Target: ribonuclease P protein component from a Planctomycetota bacterium.

Target sequence: METKKAIAGTGRTSANRLRPIERIQTSNEFEKVKRHGKRHRTDCLRINYLPTDREFSRLGLVVSRRHGNAVARNRIKRLIREAFRLTKNDLPCIYDIVLLPAGEPCELDEYLVTLRLFAAGLEPGQRSGGNRGAETSTD

Starting minibinder: QEFLENLDFDEIFEEVYEELKKYKKSLTDEEFEEQFEQFKSVANYIYKELGLEFEYESAEELLEDMIDDAKDWLEDYEEEYEYERRRRQ

Backbone model:
Amino acid sequence: METKKAIAGTGRTSANRLRPIERIQTSNEFEKVKRHGKRHRTDCLRINYLPTDREFSRLGLVVSRRHGNAVARNRIKRLIREAFRLTKNDLPCIYDIVLLPAGEPCELDEYLVTLRLFAAGLEPGQRSGGNRGAETSTD
Amino acid sequence: QEFLENLDFDEIFEEVYEELKKYKKSLTDEEFEEQFEQFKSVANYIYKELGLEFEYESAEELLEDMIDDAKDWLEDYEEEYEYERRRRQ
């Protein structure tokens, strides 16, 4: 007998926060996205992403010190987390996603637009291991 | 210079751990340890493997940023953990 648990779609479980299980949790998982994922670059964000078989997409953040002091970098991290939280349900598939700020720090609405456009450009049922070109490792 | 060379990541994470423990609220000791180990794995990748440690001028600056990151990590976990625990009861 299949029990229908309301795992997805309830606004209360995503109460404007990123659940801990929706974060990339290990160094090996970060490296896997970098080595085997695809890359998308915009003015505000560099986006590395890798399809997974999990029940939900996950976020990793990398913010270089060149983006300011600790206060400025923590603000950038919180804005990006907020933008991801508000856009993650727009993704057509489940991904592990690593976000890195690019260029000058952006505001929340700029991160939102960036991630919404990114999600809109993805194809449902994407093919894994796009090995066209020299940069993608086939191993 | 020598201070930075002598302060390795194990020592930094020990200090982060002790500071983070002050912000533990509802987690058991085992749950806190698990969350700290996950944070430590991610922070080690970001700061050590990606080399962002070299963007700092002192171990104190690095420690301050790591403590802030760890506090954010734990706070988000405790809020979601409490919510899910109550819903299951």

Every structure and binding outcome here comes from computation, not from experiment.

## Step 1: Lys22Pro

Is the binder's Lys22Pro variant expected to keep, gain or lose binding?

Result: It is expected to lose a great deal. Lys22 sits in a loop with no lasting hold on the target, yet the variant cannot be placed reliably. The contacts offer no explanation, and the starting sequence remains the working design.

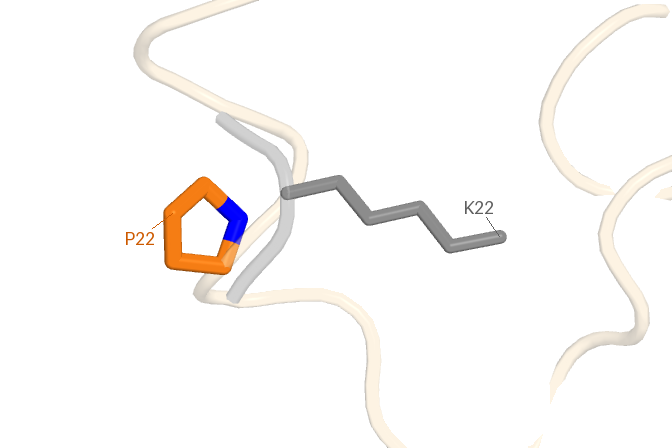
Lys22Pro, with no target residue near enough to draw; close-ups show old side chains in gray, new ones in orange and target residues in blue. Each close-up shows one of several predicted models, with close polar atoms joined by dashes; the description keeps to bonds found in a majority of the models.

## Step 2: Phe54Glu

How is binding affected by Phe54Glu?

Result: Very positively, in the prediction. Neither side chain at this loop position keeps a contact with the target, but the binder shifts, and its Asp68 now rests against target Ala70. Extra negative charge may suit this arginine-rich surface, though no direct interaction shows it. Phe54Glu enters the working design.

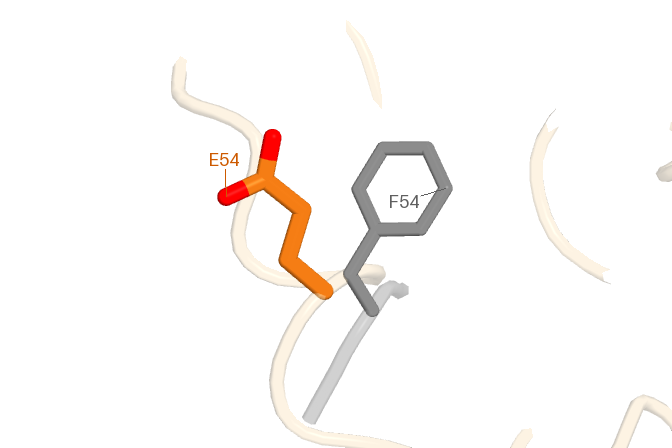
Phe54Glu, with no target residue within drawing range.

## Step 3: Gln38Asn

What is the binding verdict on Gln38Asn?

Result: Unfavorable, with much weaker predicted binding. In binder helix 3, Gln38 lies against Gln25 of a target loop, whereas the shorter asparagine hydrogen-bonds to it. Binder Val42 gains target Thr26, but the Asp68 contact with Ala70 disappears. Glutamine's extra reach may seat the helix better, so it stays.

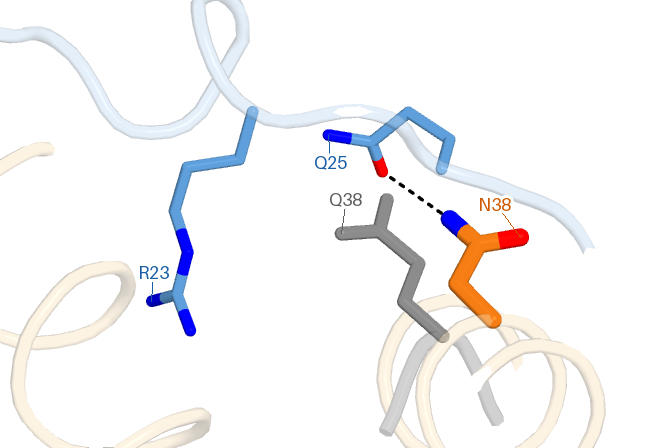
Gln38Asn beside target Arg23 and Gln25.

## Step 4: Lys21Arg/Gln38Asn/Tyr83Arg

If we make Lys21Arg/Gln38Asn/Tyr83Arg, do we lose affinity?

Result: Yes, predicted affinity falls sharply. Binder position 21, in helix 2, has no stable contact either way, and Asn38 again hydrogen-bonds to target Gln25. In helix 4, Tyr83 leans on target Arg12, a contact that arginine gives up. Gln38Asn is very costly alone, so the others' share is unclear. None is kept.

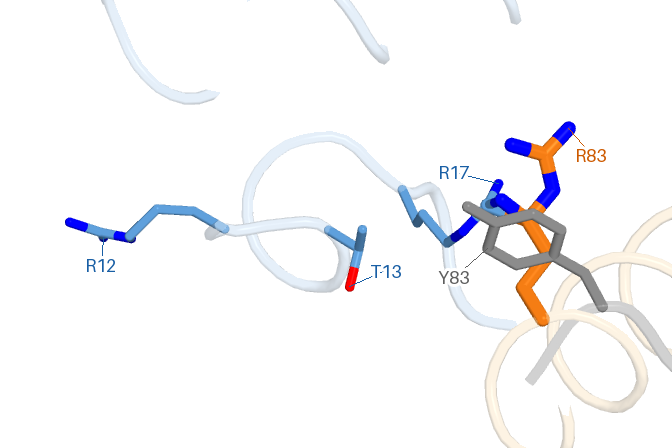
Tyr83Arg with target Arg12, Thr13 and Arg17.

## Step 5: Gln38Asn/Glu79Asp

Is Gln38Asn/Glu79Asp likely to harm binding?

Result: Yes, it is predicted to be very harmful. Binder position 79, in helix 4, forms no lasting contact with either acid. Asn38 repeats the changes of step 3, and binder Trp73 additionally meets target Gln25. Shortening residue 38 is the likelier cause, and the pair is dropped.

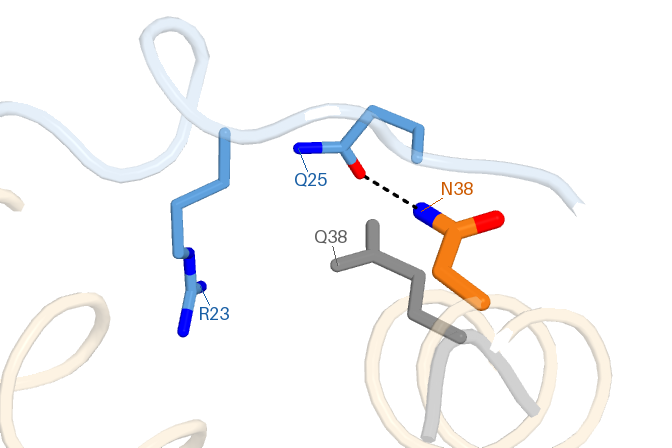
Gln38Asn near Arg23 and Gln25 of the target.

## Step 6: Tyr45His/Ile46Val/Asp72Asn

Would Tyr45His/Ile46Val/Asp72Asn bind better or worse than the working design?

Result: Far worse, as modelled. In binder helix 3, His45 keeps tyrosine's contacts with target Ser27, Phe30 and Glu31 and adds a hydrogen bond to Ser27. Val46 keeps target Val62 and adds Phe30. In helix 4, however, neutral Asn72 loses aspartate's salt bridge to target Arg81. That lost charge pair may contribute, but it is not tested alone. All three are discarded.

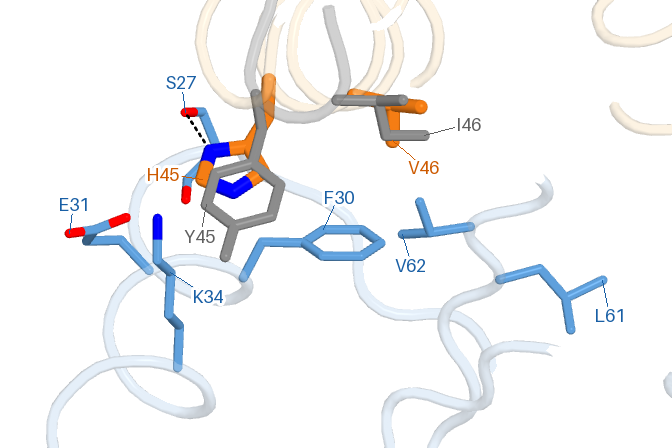
Tyr45His/Ile46Val among target Ser27, Phe30, Glu31, Lys34, Leu61 and Val62.

## Step 7: Gln35Lys/Tyr83Arg

Should we expect Gln35Lys/Tyr83Arg to keep, gain or lose binding?

Result: A large loss is predicted. Binder Gln35, in helix 3, hydrogen-bonds to target Arg23, and lysine does not. Arg83 again forfeits target Arg12, while binder Gln38 and Leu50 lose target Gln25 and Lys34. Both substitutions put positive charge where an arginine was the partner, so repulsion is plausible. Neither is retained.

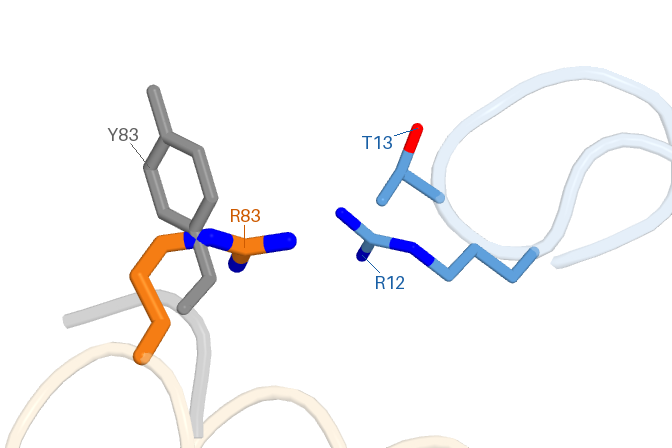
Tyr83Arg near target Arg12 and Thr13, with the old binder laid onto the new pose.

## Step 8: Gln38Glu/Tyr56Leu/Asp76Glu

How does Gln38Glu/Tyr56Leu/Asp76Glu affect binding?

Result: Very negatively, in the prediction. No dependable arrangement of the complex emerges. In the working design, Gln38 meets target Gln25, the loop residue Tyr56 lies against target Arg65, and Asp76 in helix 4 forms salt bridges with target Arg23 and Arg81. Any of these could be sensitive to a change of charge, shape or length, so all three stay as they were.

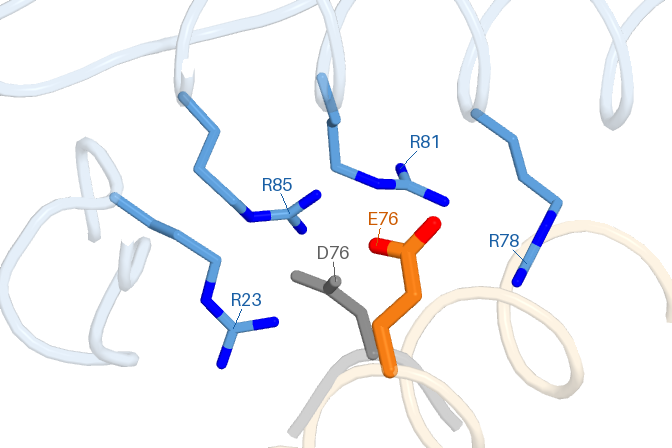
Asp76Glu with target Arg23, Arg78, Arg81 and Arg85, the variant laid onto the earlier design's pose.

## Step 9: Ile46Val

What is the verdict on Ile46Val by itself?

Result: Unfavorable, with weaker predicted binding. Binder Ile46 touches Val62 on a target strand, and valine touches both Val62 and Phe30. Binder Leu52 also reaches Val62, while Asp68 loses target Ala70. Valine is one carbon smaller and may fill this hydrophobic patch less well despite having more neighbors. Isoleucine stays.

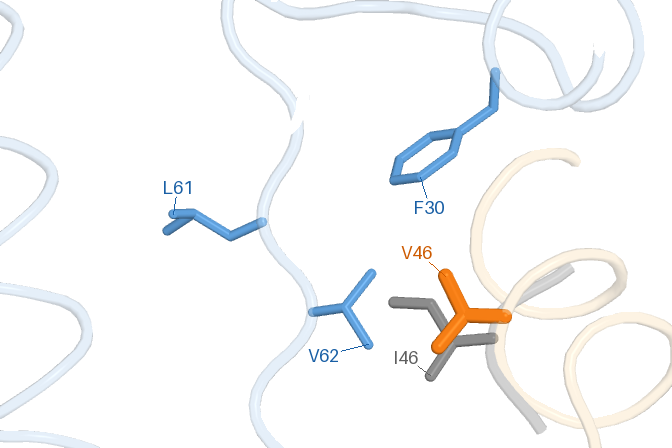
Ile46Val beside target Phe30, Leu61 and Val62.

## Step 10: Glu79His/Glu80Asp/Tyr83Glu

Does making Glu79His/Glu80Asp/Tyr83Glu cost affinity?

Result: Yes, predicted affinity falls. All three sit in binder helix 4. His79 only grazes target Arg12, and Glu83 preserves tyrosine's contact with that residue. Glu80 has a salt bridge to target Arg17 and rests on Leu18 and Pro20, whereas the shorter aspartate merely brushes this loop. The looser fit may matter, but no single cause is isolated. The set is dropped.

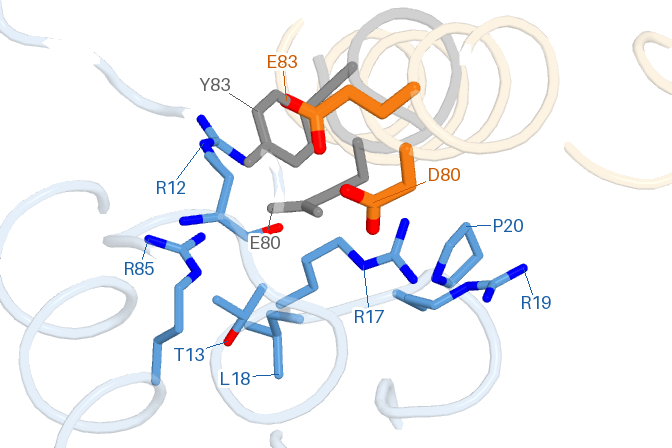
Glu80Asp/Tyr83Glu with target Arg12, Thr13, Arg17, Leu18, Arg19, Pro20 and Arg85.

## Step 11: Gln38Asp/Val42Glu/Trp73Phe

Is Gln38Asp/Val42Glu/Trp73Phe likely to be harmful to binding?

Result: Yes, severely so in the model, which finds no reliable placement. Besides altering Gln38, the variant charges Val42, which sits against target Gln25 and Phe30. It also shrinks Trp73, which lies along target Arg23 and shares a backbone hydrogen bond with it. Burying an acid beside Phe30 could be costly, though the effects cannot be separated. Nothing is carried forward.

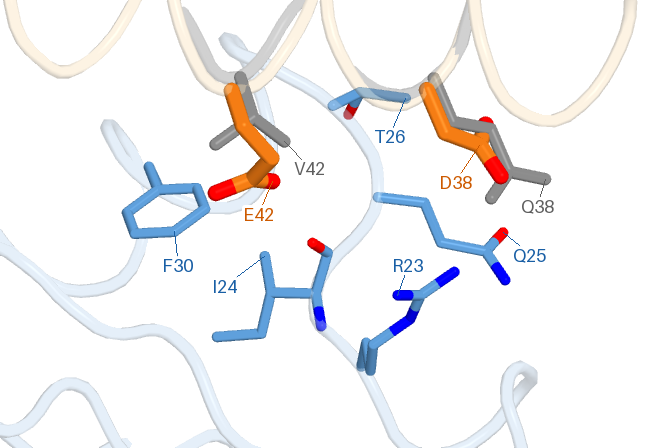
Val42Glu/Gln38Asp with target Arg23, Ile24, Gln25, Thr26 and Phe30, the variant laid onto the earlier design's pose.

## Step 12: Gln38Asn/Glu49Gln/Tyr77Glu

Would Gln38Asn/Glu49Gln/Tyr77Glu bind better or worse than the working design?

Result: Much worse, by prediction. Asn38 hydrogen-bonds to target Gln25 as before. Binder position 49, in helix 3, trades a glancing touch on target Ser27 for one on Glu31. Glu77 still meets target Pro20, without tyrosine's ring. The binder shifts and loses target Lys34 and Ala70. Gln38Asn could account for the decline by itself, and the variant is set aside.

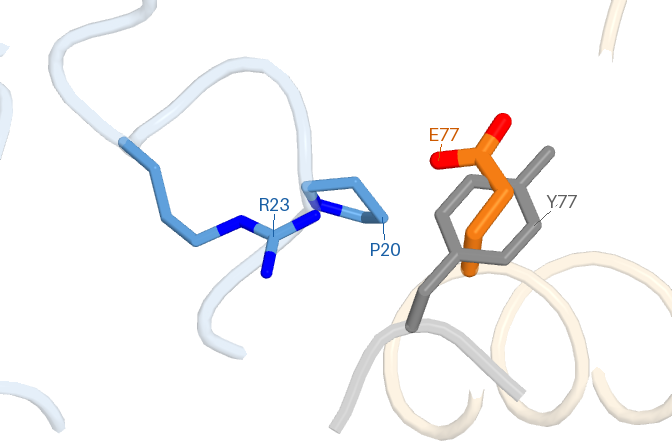
Tyr77Glu beside target Pro20 and Arg23.

## Step 13: Asp68Glu/Asp72Glu/Tyr83Arg

Is Asp68Glu/Asp72Glu/Tyr83Arg expected to keep, gain or lose binding?

Result: It is expected to lose heavily. In binder helix 4, Glu68 leaves target Ala70 and just skims Asn74, while Glu72 preserves the salt bridge to Arg81. Arg83 moves from target Arg12 to Arg17, bringing two positive charges together, a plausible penalty. Binder Ile46 and Leu50 also lose target Val62 and Lys34. The working design stands.

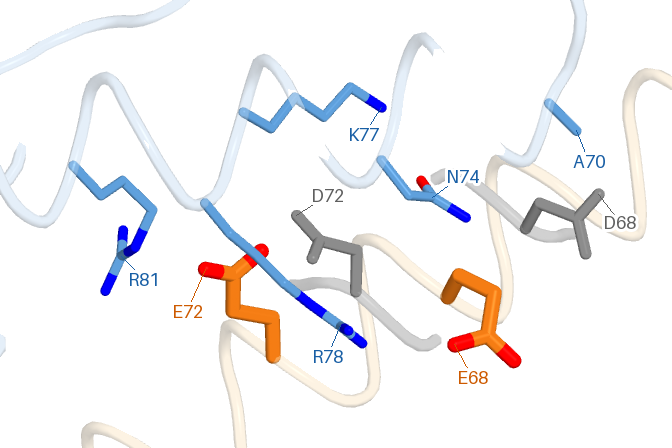
Asp72Glu/Asp68Glu facing target Ala70, Asn74, Lys77, Arg78 and Arg81.

## Step 14: Gln35Met/Glu55Val

How is binding affected by Gln35Met/Glu55Val?

Result: Very negatively, as computed, with no trustworthy model of the complex. Binder Glu55 ties its loop to the target through a hydrogen bond to Ser64, backbone hydrogen bonds with Arg65 and a salt bridge to Arg66. Valine has no polar side chain to offer, and methionine is a poor replacement for Gln35's hydrogen bond to target Arg23. Either loss could matter, and both substitutions are dropped.

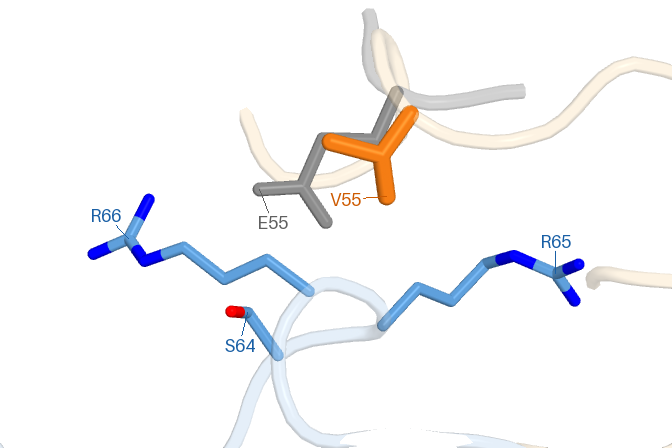
Glu55Val beside target Ser64, Arg65 and Arg66.

## Step 15: Gln38Glu/Asp68Ser/Asp72Trp

What is the binding verdict on Gln38Glu/Asp68Ser/Asp72Trp?

Result: Unfavorable, with far weaker predicted binding and no settled position on the target. Binder Asp68 and Asp72 normally meet Ala70 and Arg81 on a basic target helix. Removing both charges and adding a bulky ring may spoil that match, but Gln38Glu is also present, as in step 8. None is adopted.

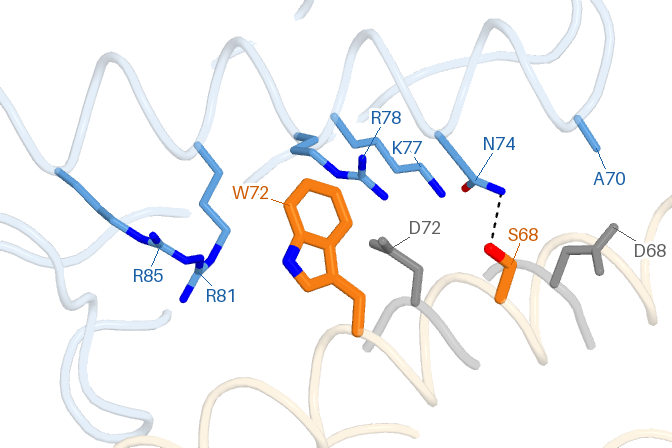
Asp72Trp/Asp68Ser with target Ala70, Asn74, Lys77, Arg78, Arg81 and Arg85.

## Step 16: Asp65Trp/Asp69Gln/Trp73Asp

If we make Asp65Trp/Asp69Gln/Trp73Asp, do we lose affinity?

Result: Yes, predicted affinity drops steeply. Along binder helix 4, Trp65 replaces a salt bridge to target Arg73 with simple contact, and Gln69 replaces one to Lys77 with hydrogen bonds to Asn74 and Lys77. Asp73 pairs with target Arg23 and Lys77 but loses tryptophan's packing and backbone hydrogen bond. The new charge pairs apparently do not repay these losses, and the variant is discarded.

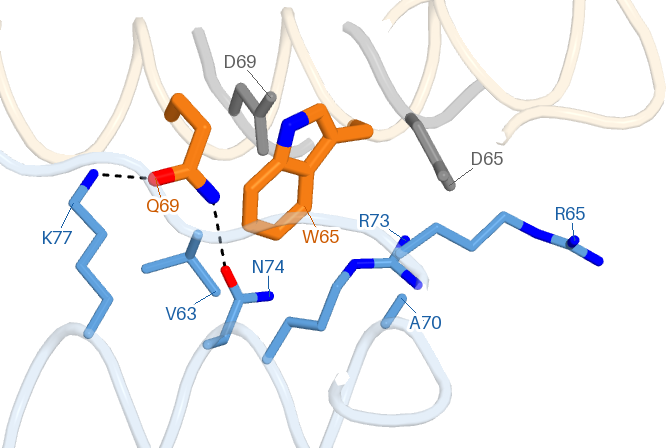
Asp65Trp/Asp69Gln with target Val63, Arg65, Ala70, Arg73, Asn74 and Lys77.

## Step 17: Glu49Asn/Asp68Glu/Arg87Tyr

Is Glu49Asn/Asp68Glu/Arg87Tyr likely to harm binding?

Result: No, it is predicted to help. Binder Asn49 turns a faint touch on target Ser27 into a hydrogen bond, and Glu68 holds on to Ala70. Position 87, late in helix 4, stays out of steady contact but sheds a positive charge. Nearby, binder Glu80 gains a backbone hydrogen bond with target Arg17, and Tyr83 settles against that arginine. The credit cannot be divided, and all three join the working design.

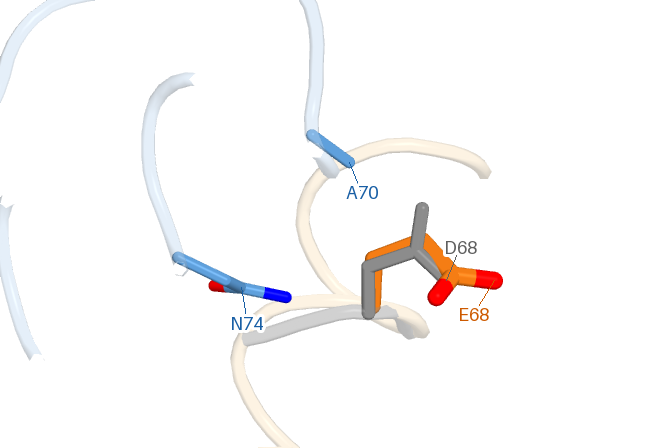
Asp68Glu beside target Ala70 and Asn74.

## Step 18: Gln38Asn/Glu68Asp/Tyr87Arg

Would Gln38Asn/Glu68Asp/Tyr87Arg bind better or worse than the updated working design?

Result: Far worse, in the prediction. Binder Asn38 both touches and hydrogen-bonds to target Gln25, Asp68 loses Ala70, and Arg87 finds no lasting partner. Asn49, though unchanged, loses its bond to target Ser27. With Gln38Asn present, this does not reveal what the two reversions cost. The design from step 17 stays.

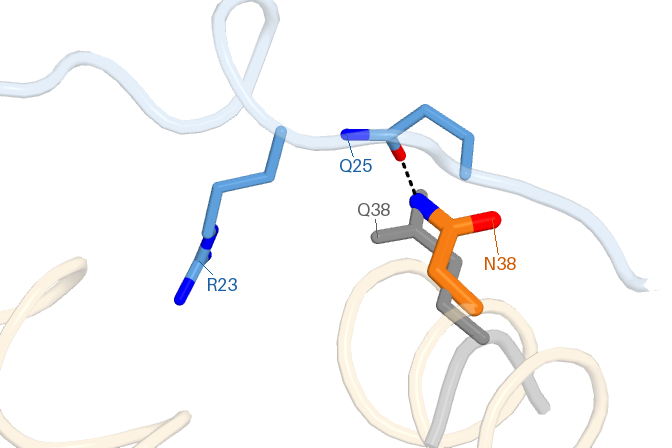
Gln38Asn shown with target Arg23 and Gln25.

## Step 19: Lys22Pro/Glu80Asn

Would we expect Lys22Pro/Glu80Asn to keep, gain or lose binding?

Result: It is predicted to gain. Binder Pro22 has no stable target contact. Asn80 keeps target Pro20 but gives up glutamate's salt bridge and backbone hydrogen bond with Arg17, while binder Asp65 gains a salt bridge to target Arg65. These contacts do not clearly explain the gain. Lys22Pro alone was very costly in step 1, so its effect seems to depend on the surrounding sequence. Both substitutions are kept.

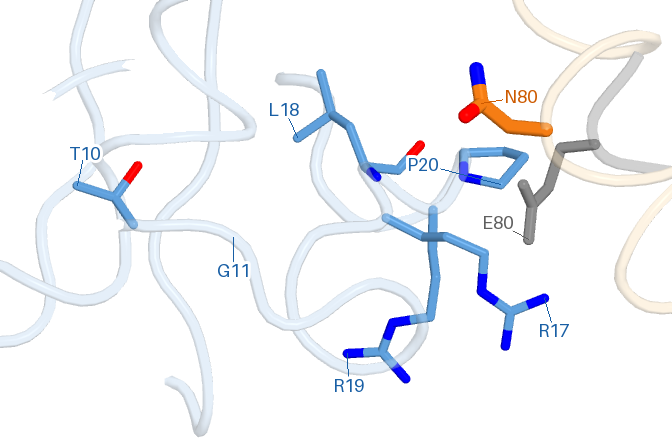
Glu80Asn with target Thr10, Gly11, Arg17, Leu18, Arg19 and Pro20.

## The final design

The best design overall comes from step 19 and carries Lys22Pro/Glu49Asn/Phe54Glu/Asp68Glu/Glu80Asn/Arg87Tyr. Its interface is modelled with confidence, and its predicted binding is far better than that of the start.

Final sequence: QEFLENLDFDEIFEEVYEELKPYKKSLTDEEFEEQFEQFKSVANYIYKNLGLEEEYESAEELLEDMIEDAKDWLEDYEENYEYERRYRQ

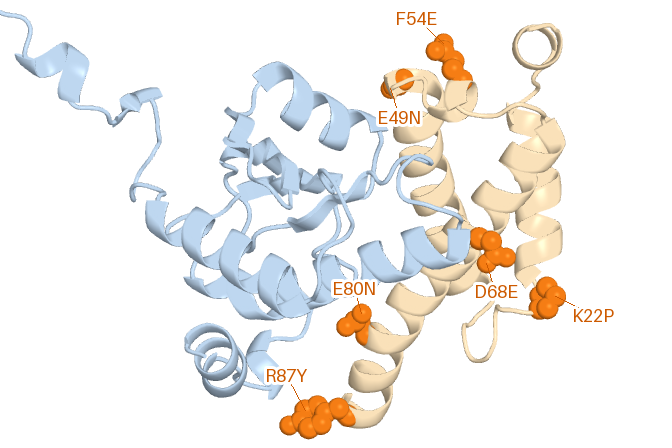
The final complex, with the target pale blue, the binder pale orange and side chains that differ from the start as orange spheres.

## What this target wants

The predictions favor an acidic face on binder helix 4. Glu61, Asp65, Asp69, Asp72 and Asp76 pair with target Arg65, Arg73, Lys77, Arg78, Arg81 and Arg23, and Glu84 pairs with Arg17. Aromatic side chains complete this face, with Trp73 on target Arg23, Tyr77 and Tyr81 on Pro20, and Tyr83 on Arg17.

On binder helix 3, they favor uncharged side chains that fit closely. Val42, Tyr45, Ile46 and Leu50 cover the patch around target Phe30 and Val62, while Gln35, Gln38 and Asn49 meet target Arg23, Gln25 and Ser27. In the following binder loop, Glu55 and Tyr56 hold target Arg65, and position 54 does much better as glutamate than as phenylalanine. Support is firmest for Gln38, Ile46 and Glu54, each tested by a single substitution.

The predictions argue against shortening binder residues 38 or 46. Less directly, they disfavor positive charge at 35 or 83, an acid at 38 or 42, and removing the acids at 55, 65, 69 or 72. An added hydrogen bond or salt bridge does not guarantee better predicted binding, and it is worth less when it disturbs the fit elsewhere.